A helical surface that mixes exposed rings with polar groups poses a double problem: a binder has to cover the greasy side chains without stranding their neighbors, which need hydrogen bonds from either protein or water. The surface here belongs to a DUF3791 domain-containing protein from Bacillota, and the binder is an antibody Fv. All structures and changes in binding come from a computer prediction, with nothing measured at the bench.

The target, possibly a single domain of the protein: MSQTLQFKVFCIEQYKNKHNMTGAETMKRFKEYGVFNYLGSFFDVLHSTGAKYIVEDIDMFIAARQ

The starting Fv: VH: QVQLQESGPGLVKPSETLSLTCTVSGGSISSYDTLWGWIRQPPGKGLEWIGSIHPRGYTFYNPSLKSRVTISVDTSKNQFSLKMNSMTAADTAVYYCARWQIDFGLGDDGDNDKYFSYWGQGTLVTVSS VL: QSALTQPPSVSGAPGQRVAISCTGSSANIGDDYYVHWYQQLPRTAPKLLIYGSNKRPSGVPDRFSGSQSGTSASLVITGLQPEDEADYFCQSSYNNFARSVFGTGTKVTVL

The two are predicted to dock like this:
Amino acid sequence: MSQTLQFKVFCIEQYKNKHNMTGAETMKRFKEYGVFNYLGSFFDVLHSTGAKYIVEDIDMFIAARQ
Amino acid sequence: QVQLQESGPGLVKPSETLSLTCTVSGGSISSYDTLWGWIRQPPGKGLEWIGSIHPRGYTFYNPSLKSRVTISVDTSKNQFSLKMNSMTAADTAVYYCARWQIDFGLGDDGDNDKYFSYWGQGTLVTVSS
Amino acid sequence: QSALTQPPSVSGAPGQRVAISCTGSSANIGDDYYVHWYQQLPRTAPKLLIYGSNKRPSGVPDRFSGSQSGTSASLVITGLQPEDEADYFCQSSYNNFARSVFGTGTKVTVL
């Protein structure tokens, strides 16, 4: 499993737990808003940050696209 | 409509630091589908990308300039800034700020399209004693 | 400073067709990178002319068109007008971290 794929899985787990969602619901939301593309594009800067920071970053990204 | 305006001194002494600010109006600097960039153009010559910044502060620099460039963002003022150390006569140029649009696709990869959709008017910076 | 190669100049009479090449390497232009074009009128800032290889922003006449194949791209102006006299720059983005490279620039002269 690539580092980028491992990071995306980690982001799903952290996001779903913060928002009390299922994995399936989280994957659907990430696909709807292009979160996977965003995480891949900024992998080098994001993967070394903490879980709280990453979830906040994803929340802001989704909010800007709603 | 998004507008960008450069501000800062037009004259810098050799070895000193250039400091420029770009003010964004007609839109939010906090848009996550954009980066905010600095480009320069020596008189009569081509365009050189200096660097870009994400609203959360992630920076990307031209490797040839990275050692002396710092770009920062202040979302509360809707501004981003350039500092460039150790200026020389070769750094005399028109300096532009620009919005670097990123068209994020809905796929799983970093497959995106990045282009400079809006530019400021430019400001001439002369490096002279 | 730029890594993308363009001819220094091209010229044509009003109504004619001119083409501007933009040539890179697999490190600059390739399967996963699009080329964009900017028009710079005398003493003005550059303005986006073509993005995504062949797409025109609103307000850009359809006499401007772009194409890309392999490590090369082309901007074509048909029906050349006097106001098209300007410098034209190509640009591509390389690697995933929002790095950018510009072409050397081409001056279009309307005879």
């Amino acid at each position: 499993m690539s580092q980028t794929l491992q990071f995306k899985v980690f982001c799903i787990e952290q996001y779903k737990n913060k928002h009390n969602m299922t994995g399936a619901e989280t994957m659907k939301r990430f696909k709807e808003y292009g979160v996977f593309n965003y995480l891949g594009s900024f992998f080098d800067v994001l993967h070394s940050t903490g879980a709280k920071y990453i979830v906040e970053d994803i929340d802001m990204f989704i909010a800007a696209r709603q | 409509q998004v507008q960008l305006q450069e501000s800062g001194p037009g004259l810098v002494k050799p070895s000193e630091t250039l400091s420029l600010t770009c003010t964004v109006s007609g839109g939010s600097i906090s848009s996550y589908d954009t980066l905010w960039g600095w480009i320069r153009q020596p008189p009569g010559k081509g365009l050189e990308w200096i660097g870009s910044i994400h609203p959360r502060g992630y920076t990307f620099y031209n490797p040839s300039l990275k050692s002396r460039v710092t770009i920062s963002v202040d979302t509360s003022k809707n501004q981003f800034s350039l500092k460039m150390n150790s200026m020389t006569a070769a750094d005399t140029a028109v300096y532009y700020c620009a919005r670097w649009q990123i068209d994020f696709g809905l796929g799983d990869d970093g497959d995106n399209d990045k282009y400079f959709s809006y530019w400021g008017q430019g400001t001439l910076v002369t490096v002279s004693s | 400073q730029s890594a993308l190669t363009q001819p220094p100049s091209v010229s044509g009479a009003p109504g004619q067709r001119v083409a501007i090449s933009c040539t890179g390497s697999s490190a600059n232009i390739g399967d996963d990178y699009y080329v964009h074009w900017y028009q710079q009128l005398p003493r003005t800032a550059p303005k986006l002319l073509i993005y995504g290889s062949n797409k025109r922003p609103s307000g850009v006449p359809d006499r401007f068109s772009g194409s890309q194949s392999g490590t090369s791209a082309s901007l074509v102006i048909t029906g050349l007008q006097p106001e098209d006299e300007a410098d034209y720059f190509c640009q591509s983005s390389y690697n995933n971290f929002a790095r950018s490279v510009f072409g050397t620039g081409t001056k279009v002269t309307v005879l």

Numbering runs sequentially along each chain, not by an antibody scheme. Binder residues are marked heavy or light, and all others belong to the target.

At the start, heavy Tyr32 in CDR-H1 rests on target Tyr38, Met60 and Phe61, while heavy Leu35, His54, Tyr58 and Phe60 gather around target Phe42. Heavy Arg56 forms a salt bridge with target Asp57, and CDR-H3 runs past target Asn37. Each round edits the reference, the best design so far, and is compared with it.

Round 1 combines heavy p.Phe104Tyr and p.Asp108Pro in CDR-H3, and the design ranks about the same. The tyrosine keeps the old ring's packing on target Asn37, Tyr38 and Phe61, adding Phe42 and a backbone hydrogen bond to Asn37. The proline loses the aspartate's backbone bond to target Lys8. Gain and loss may cancel, and neither edit is kept.

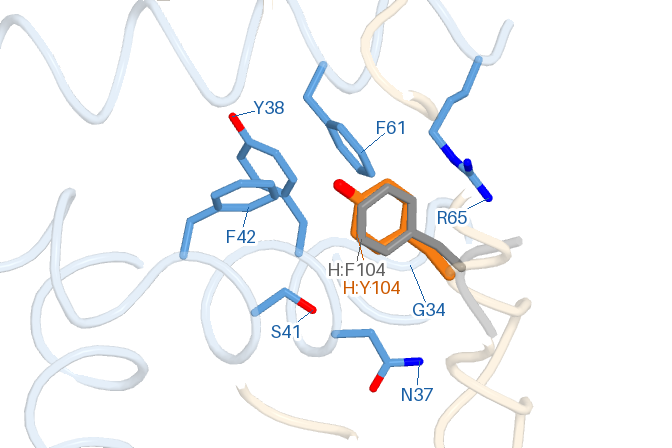
Heavy p.Phe104Tyr near target Asn37, Tyr38, Phe42 and Phe61, with the old side chain gray, the new one orange and target residues blue. Here and below, any dashes link polar atoms that lie close in one sampled model; the text counts only contacts that most of the models share.

In round 2, heavy p.Gly107Tyr and p.Gly110Lys leave predicted binding essentially unchanged. These CDR-H3 glycines only graze the region around target Asn37, and their replacements find no lasting partner. Larger side chains do not automatically make a larger interface. The reference stands.

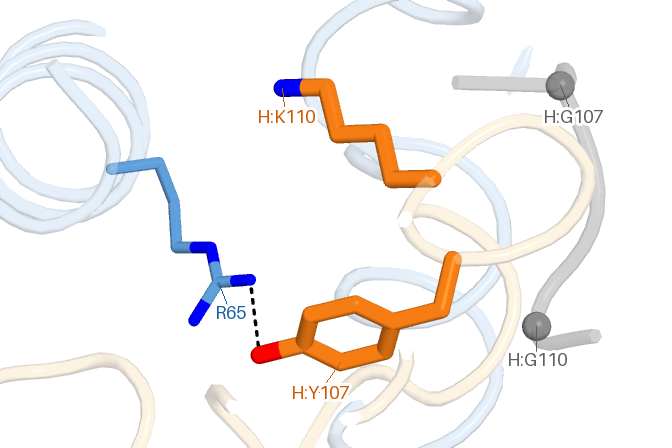
Heavy p.Gly107Tyr and p.Gly110Lys with target Arg65, the old binder overlaid on the new pose.

Round 3 tries heavy p.Gly107Asp alone, which is computed to be neutral. The aspartate merely brushes target Asn37, so its charge probably stays in water. Nearby loop residues pick up target Phe36 and Arg65 without changing the ranking, and the edit is dropped.

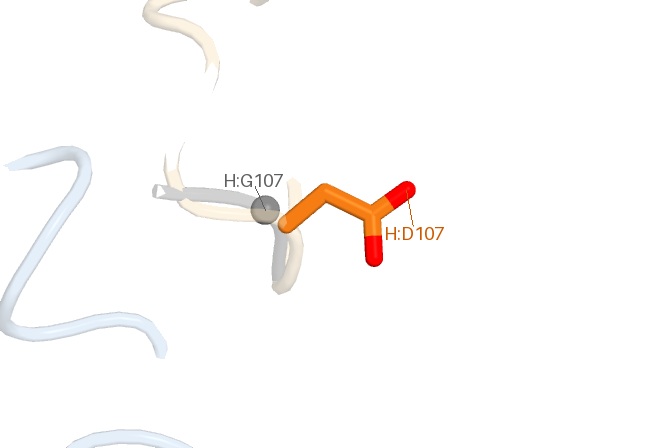
Heavy p.Gly107Asp, with no target residue close enough to draw.

Round 4 pairs heavy p.Phe60Asn in CDR-H2 with light p.Phe97Tyr in CDR-L3, and ranks level with the reference. The asparagine gives up the ring's packing on target Phe42, and the tyrosine loses a faint touch on Ser41. Heavy Phe60 therefore seems dispensable here, though neither edit is adopted.

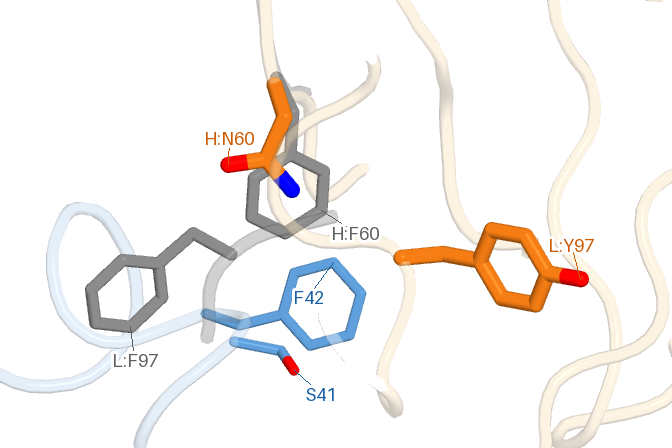
Heavy p.Phe60Asn and light p.Phe97Tyr by target Ser41 and Phe42, the old binder overlaid on the new pose.

Round 5 brings heavy p.Phe104Tyr together with light p.Arg99Val, and the pair is predicted to strengthen binding. The tyrosine extends the ring's reach from target Asn37, Tyr38 and Phe61 to Phe42 and Arg65. A ring with a polar tip plausibly suits this mixed patch. Yet the same tyrosine brought no net gain in round 1, and light position 99 makes no stable contact before or after, so the credit cannot be assigned. Both edits enter the reference.

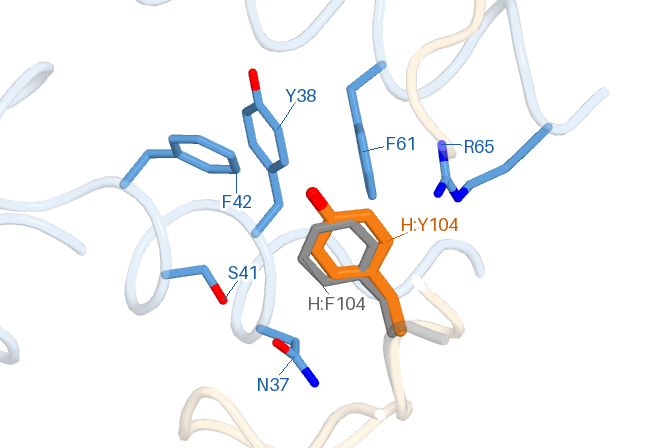
Heavy p.Phe104Tyr among target Asn37, Tyr38, Ser41, Phe42, Phe61 and Arg65.

With heavy p.Asp108Ser and p.Asn112His, round 6 ranks worse. The serine loses the backbone bond to target Lys8, and the histidine loses the asparagine's hydrogen bonds to Asn37 and Ser41. A compact amide may fit between these polar groups more easily than an imidazole ring. Both edits are discarded.

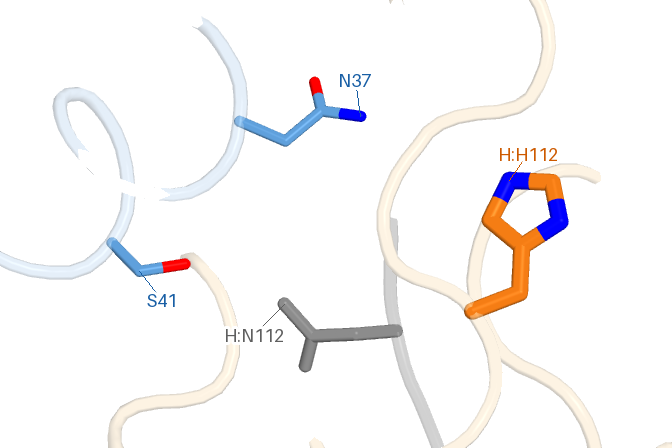
Heavy p.Asn112His beside target Asn37 and Ser41.

Round 7 makes a single edit in CDR-H2, heavy p.Tyr58Trp, and yields a better predicted binder. Tryptophan covers the same target residues as tyrosine, namely Phe42, Val45, Leu46, Tyr53 and Asp57. It keeps the hydrogen bond to Tyr53 but loses the one to Asp57. The broader ring may bury enough of this largely hydrophobic patch to repay that loss, although CDR-H3 contacts also change. This design becomes the reference.

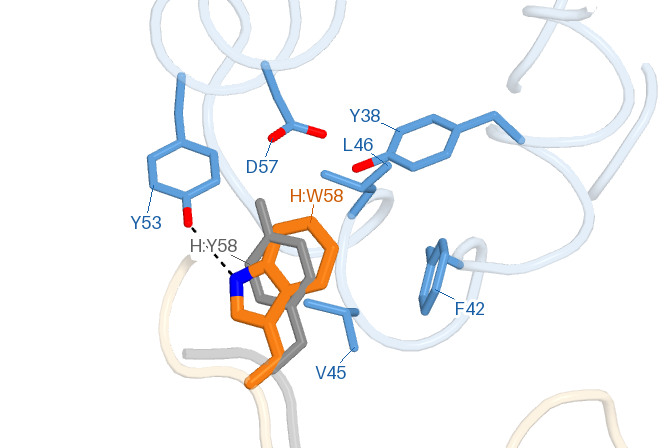
Heavy p.Tyr58Trp against target Phe42, Val45, Leu46, Tyr53 and Asp57.

In round 8, heavy p.Arg56Lys with light p.Phe97Gly is computed to be unfavorable. Arginine lies across target Tyr53, Asp57 and Met60 and forms salt bridges with Glu56 and Asp57, whereas lysine retains only the Asp57 bridge. The glycine removes a ring that by now rests on target Ser41 and Phe42. Either loss could be responsible, and the reference is retained.

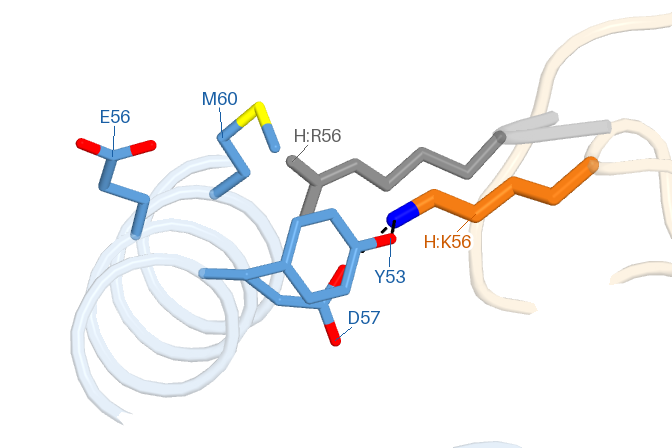
Heavy p.Arg56Lys near target Tyr53, Glu56, Asp57 and Met60.

Round 9 introduces heavy p.Tyr104Lys and p.Asp111Leu, and ranks far worse. The lysine abandons the ring's seat on target Asn37, Tyr38 and Phe61, only skimming Glu32, Gly34 and Arg65. The leucine engages Asn37 more closely than the aspartate did, but other backbone bonds to that residue vanish. A flexible, charged chain is probably a poor substitute for a ring against aromatic partners. Neither edit survives.

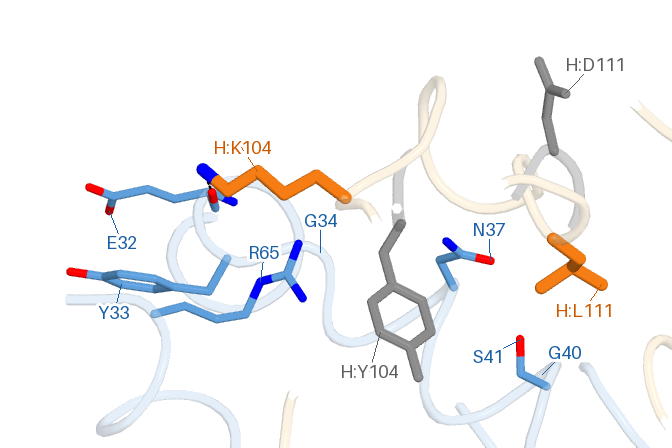
Heavy p.Tyr104Lys and p.Asp111Leu near target Glu32, Gly34, Asn37 and Arg65.

Heavy p.Gly105Asn and p.Asp109His, in round 10, are predicted to weaken binding. Both original residues hydrogen-bond to target Asn37 through their backbones. Neither replacement does, and the neighboring bond from heavy Gly110 goes too. Such bonds depend on loop shape, which these side chains may disturb. The pair is set aside.

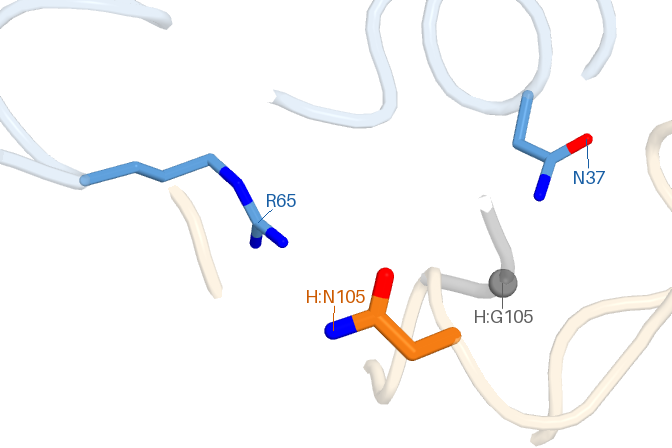
Heavy p.Gly105Asn with target Asn37 and Arg65.

Round 11 tests heavy p.Asp108Ser with p.Gly110Phe, giving a poorer predicted binder. The serine loses the aspartate's packing on target Phe36. The phenylalanine preserves the backbone bond to Asn37 but gains no packing for its ring, while heavy Gly105 lets go of Asn37. The added bulk apparently buys nothing, and the reference stays.

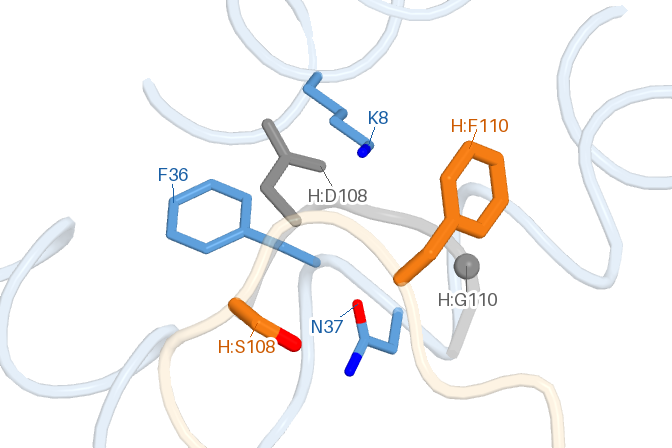
Heavy p.Asp108Ser and p.Gly110Phe near target Lys8, Phe36 and Asn37.

Round 12 places leucines in CDR-H3 through heavy p.Gly107Leu and p.Gly110Leu, and the result ranks worse. In this reference both glycines make backbone bonds to target Asn37, while the leucines hold no contact. That may explain the contrast with round 2, when these glycines had little to lose. The leucines are not kept.

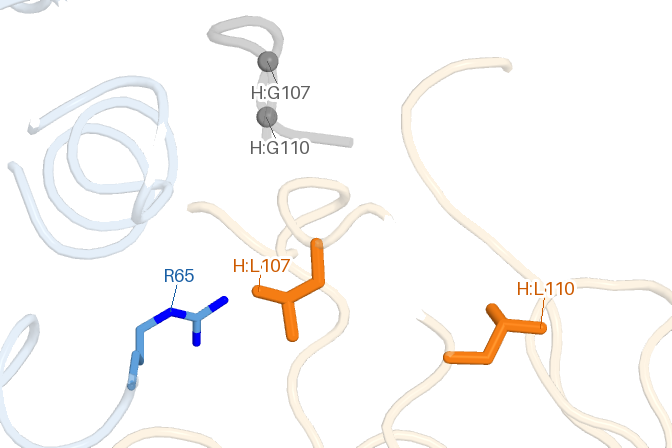
Heavy p.Gly107Leu and p.Gly110Leu with target Arg65, the old binder overlaid on the new pose.

In round 13, heavy p.Arg56Lys and p.Phe60His are together computed to be favorable. The lysine loses arginine's salt bridges and only grazes target Tyr53 and Met60. The histidine gives up phenylalanine's contact with Val45 but stays on Phe42, and it packs on Ser41 and hydrogen-bonds to its backbone. A ring that can also make a polar bond is the likelier source of the gain, though it is not tested alone. Both edits are carried forward.

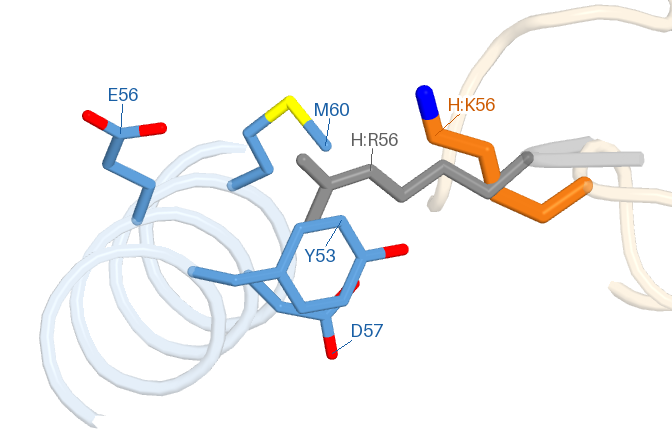
Heavy p.Arg56Lys near target Tyr53, Glu56, Asp57 and Met60.

Round 14 changes only light p.Asn96Gly in CDR-L3, and is predicted to weaken binding greatly. The asparagine has just a glancing contact with target Gly40 and Ser41, and glycine still brushes Ser41, so direct contacts do not explain the drop. Heavy His54 and His60 lose their hydrogen bonds to target Tyr38 and Ser41, suggesting that the asparagine supports neighboring loops. It remains in place.

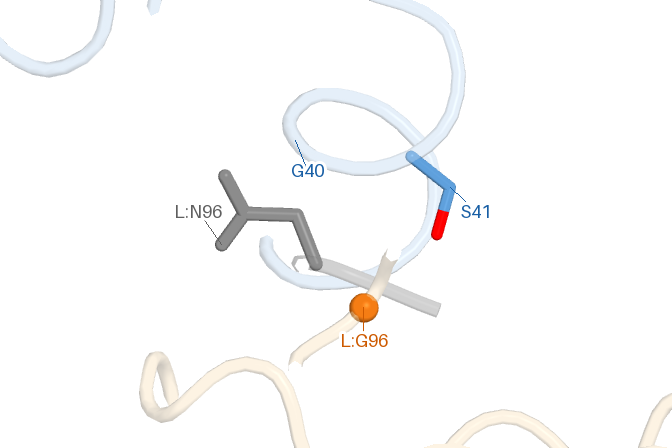
Light p.Asn96Gly beside target Gly40 and Ser41.

Round 15 combines heavy p.Tyr104Leu and p.Gly105Arg, producing a much poorer predicted binder. The tyrosine packs on target Gly34, Asn37, Tyr38 and Phe61 and hydrogen-bonds to Asn37 and Ser41, but leucine keeps only Gly34. The arginine, like the glycine, hardly reaches Asn37, and the binder shifts on the target. Hydrophobicity alone seems insufficient at heavy position 104, although the arginine may share the blame. Both edits are rejected.

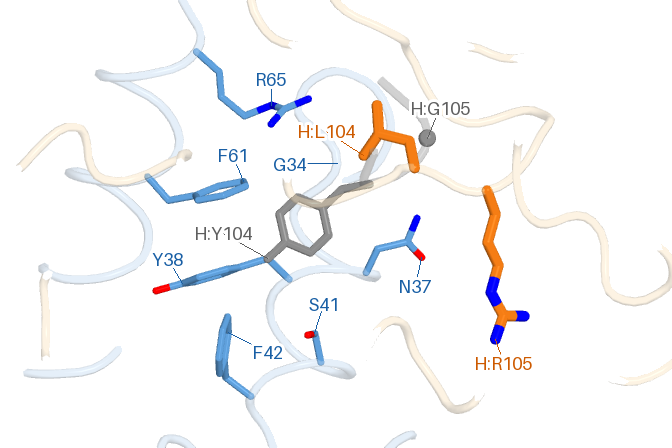
Heavy p.Tyr104Leu and p.Gly105Arg near target Gly34, Asn37, Tyr38, Ser41 and Phe61.

Round 16 applies heavy p.Trp58Tyr and p.Asp108Pro, and ranks better. Since round 13 the tryptophan has lacked both its hydrogen bond to target Tyr53 and its packing on Asp57. Tyrosine covers the same hydrophobic patch and bonds to both. The proline replaces an aspartate without stable contacts and only nears Arg65, while heavy Asp33 settles against target Phe61, Ala64 and Arg65. The preferred ring may depend on its neighbors, or the proline may help by stiffening CDR-H3. Both edits join the reference.

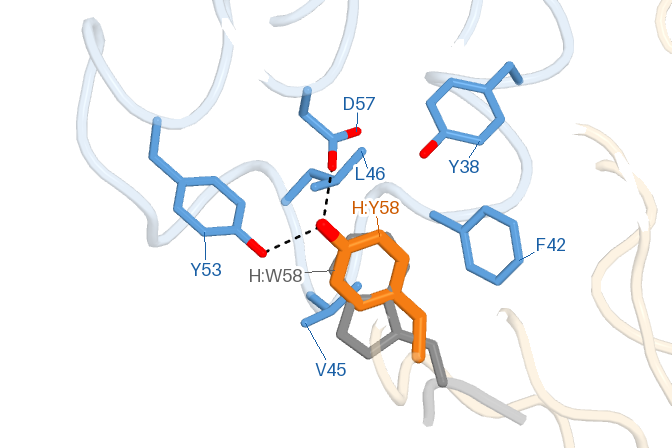
Heavy p.Trp58Tyr against target Phe42, Val45, Leu46, Tyr53 and Asp57.

In round 17, heavy p.Tyr58Trp with p.His60Phe is computed to be strongly unfavorable. The tryptophan holds target Phe42, Val45 and Leu46 but loses Tyr53 and Asp57, and the phenylalanine keeps Phe42 but loses Ser41. The binder moves, and heavy Asp33 comes away from the target. These same rings served together after round 7, so the polar anchors probably matter more now that heavy Arg56 is gone. The reference is unchanged.

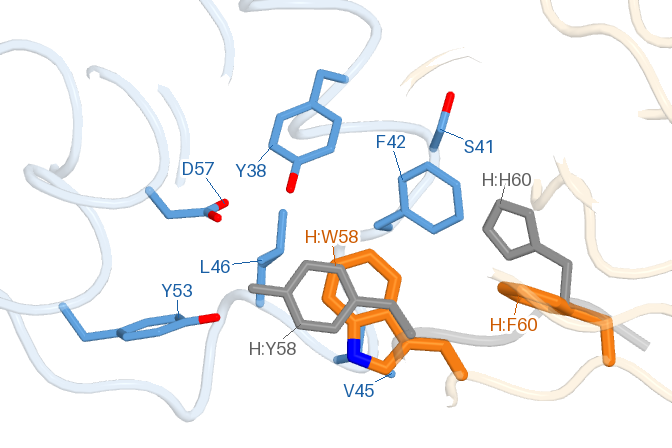
Heavy p.Tyr58Trp and p.His60Phe near target Ser41, Phe42, Tyr53 and Asp57.

Round 18 pairs heavy p.Gly107Asp with light p.Tyr33Gln in CDR-L1, and ranks far worse. The aspartate loses glycine's faint contacts with target Glu32 and Arg65, and light position 33 has no stable target contact in either form. Heavy Asp33 slips off Phe61 and Ala64, but the edited residues' own contacts leave so large a drop unexplained. Neither edit is taken up.

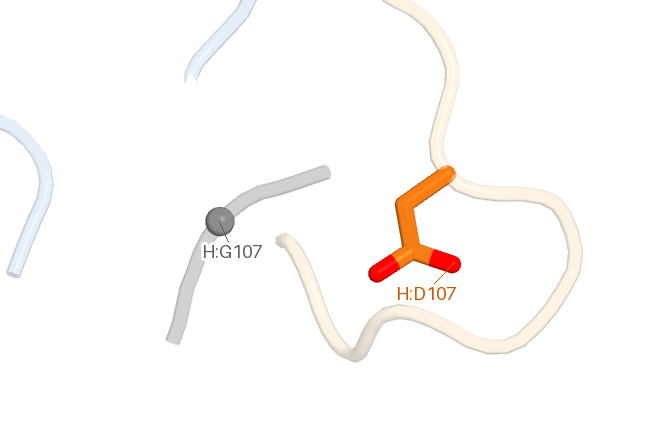
Heavy p.Gly107Asp, the old binder overlaid on the new pose, with no target residue close enough to draw.

The best design overall is the one from round 16. It ranks far better than the start and has a confidently predicted interface. It carries heavy p.Arg56Lys, p.Phe60His, p.Phe104Tyr and p.Asp108Pro plus light p.Arg99Val, with heavy position 58 back at tyrosine.

Its sequence: VH: QVQLQESGPGLVKPSETLSLTCTVSGGSISSYDTLWGWIRQPPGKGLEWIGSIHPKGYTHYNPSLKSRVTISVDTSKNQFSLKMNSMTAADTAVYYCARWQIDYGLGPDGDNDKYFSYWGQGTLVTVSS VL: QSALTQPPSVSGAPGQRVAISCTGSSANIGDDYYVHWYQQLPRTAPKLLIYGSNKRPSGVPDRFSGSQSGTSASLVITGLQPEDEADYFCQSSYNNFAVSVFGTGTKVTVL

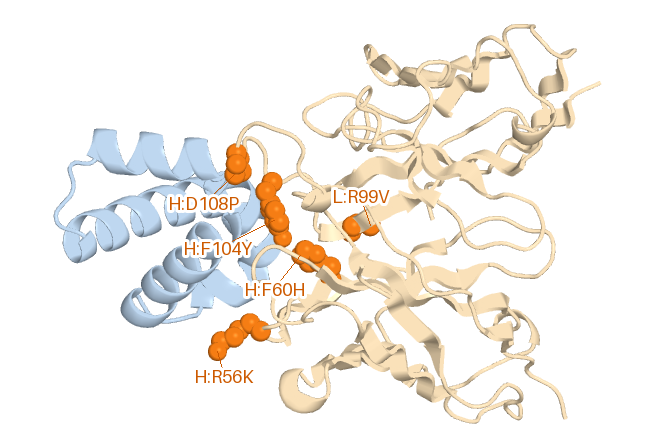
The whole final complex, with the target pale blue, the binder pale orange and side chains that differ from the start shown as orange spheres.

For this target, the predictions favor rings that combine packing with hydrogen bonding. Heavy position 58 wants a large aromatic over target Phe42, Val45 and Leu46, with tyrosine also bonding to Tyr53 and Asp57 in the final setting. Histidine at heavy position 60 covers Phe42 while engaging the Ser41 backbone. Heavy position 104 favors an aromatic against Tyr38 and Phe61, with its backbone bonded to Asn37. Heavy Tyr32, Asp33, Leu35 and His54, never edited, complete the core, while the salt bridges at heavy position 56 appear expendable when histidine occupies position 60.

The predictions argue against lysine or leucine at heavy position 104, against bulk at CDR-H3 glycines whose backbones engage target Asn37, and against removing the polar anchors at heavy positions 58 and 60 together, though all of this rests on paired edits. They also favor keeping light Asn96, which appears to matter far more than its slight contact with the target would suggest.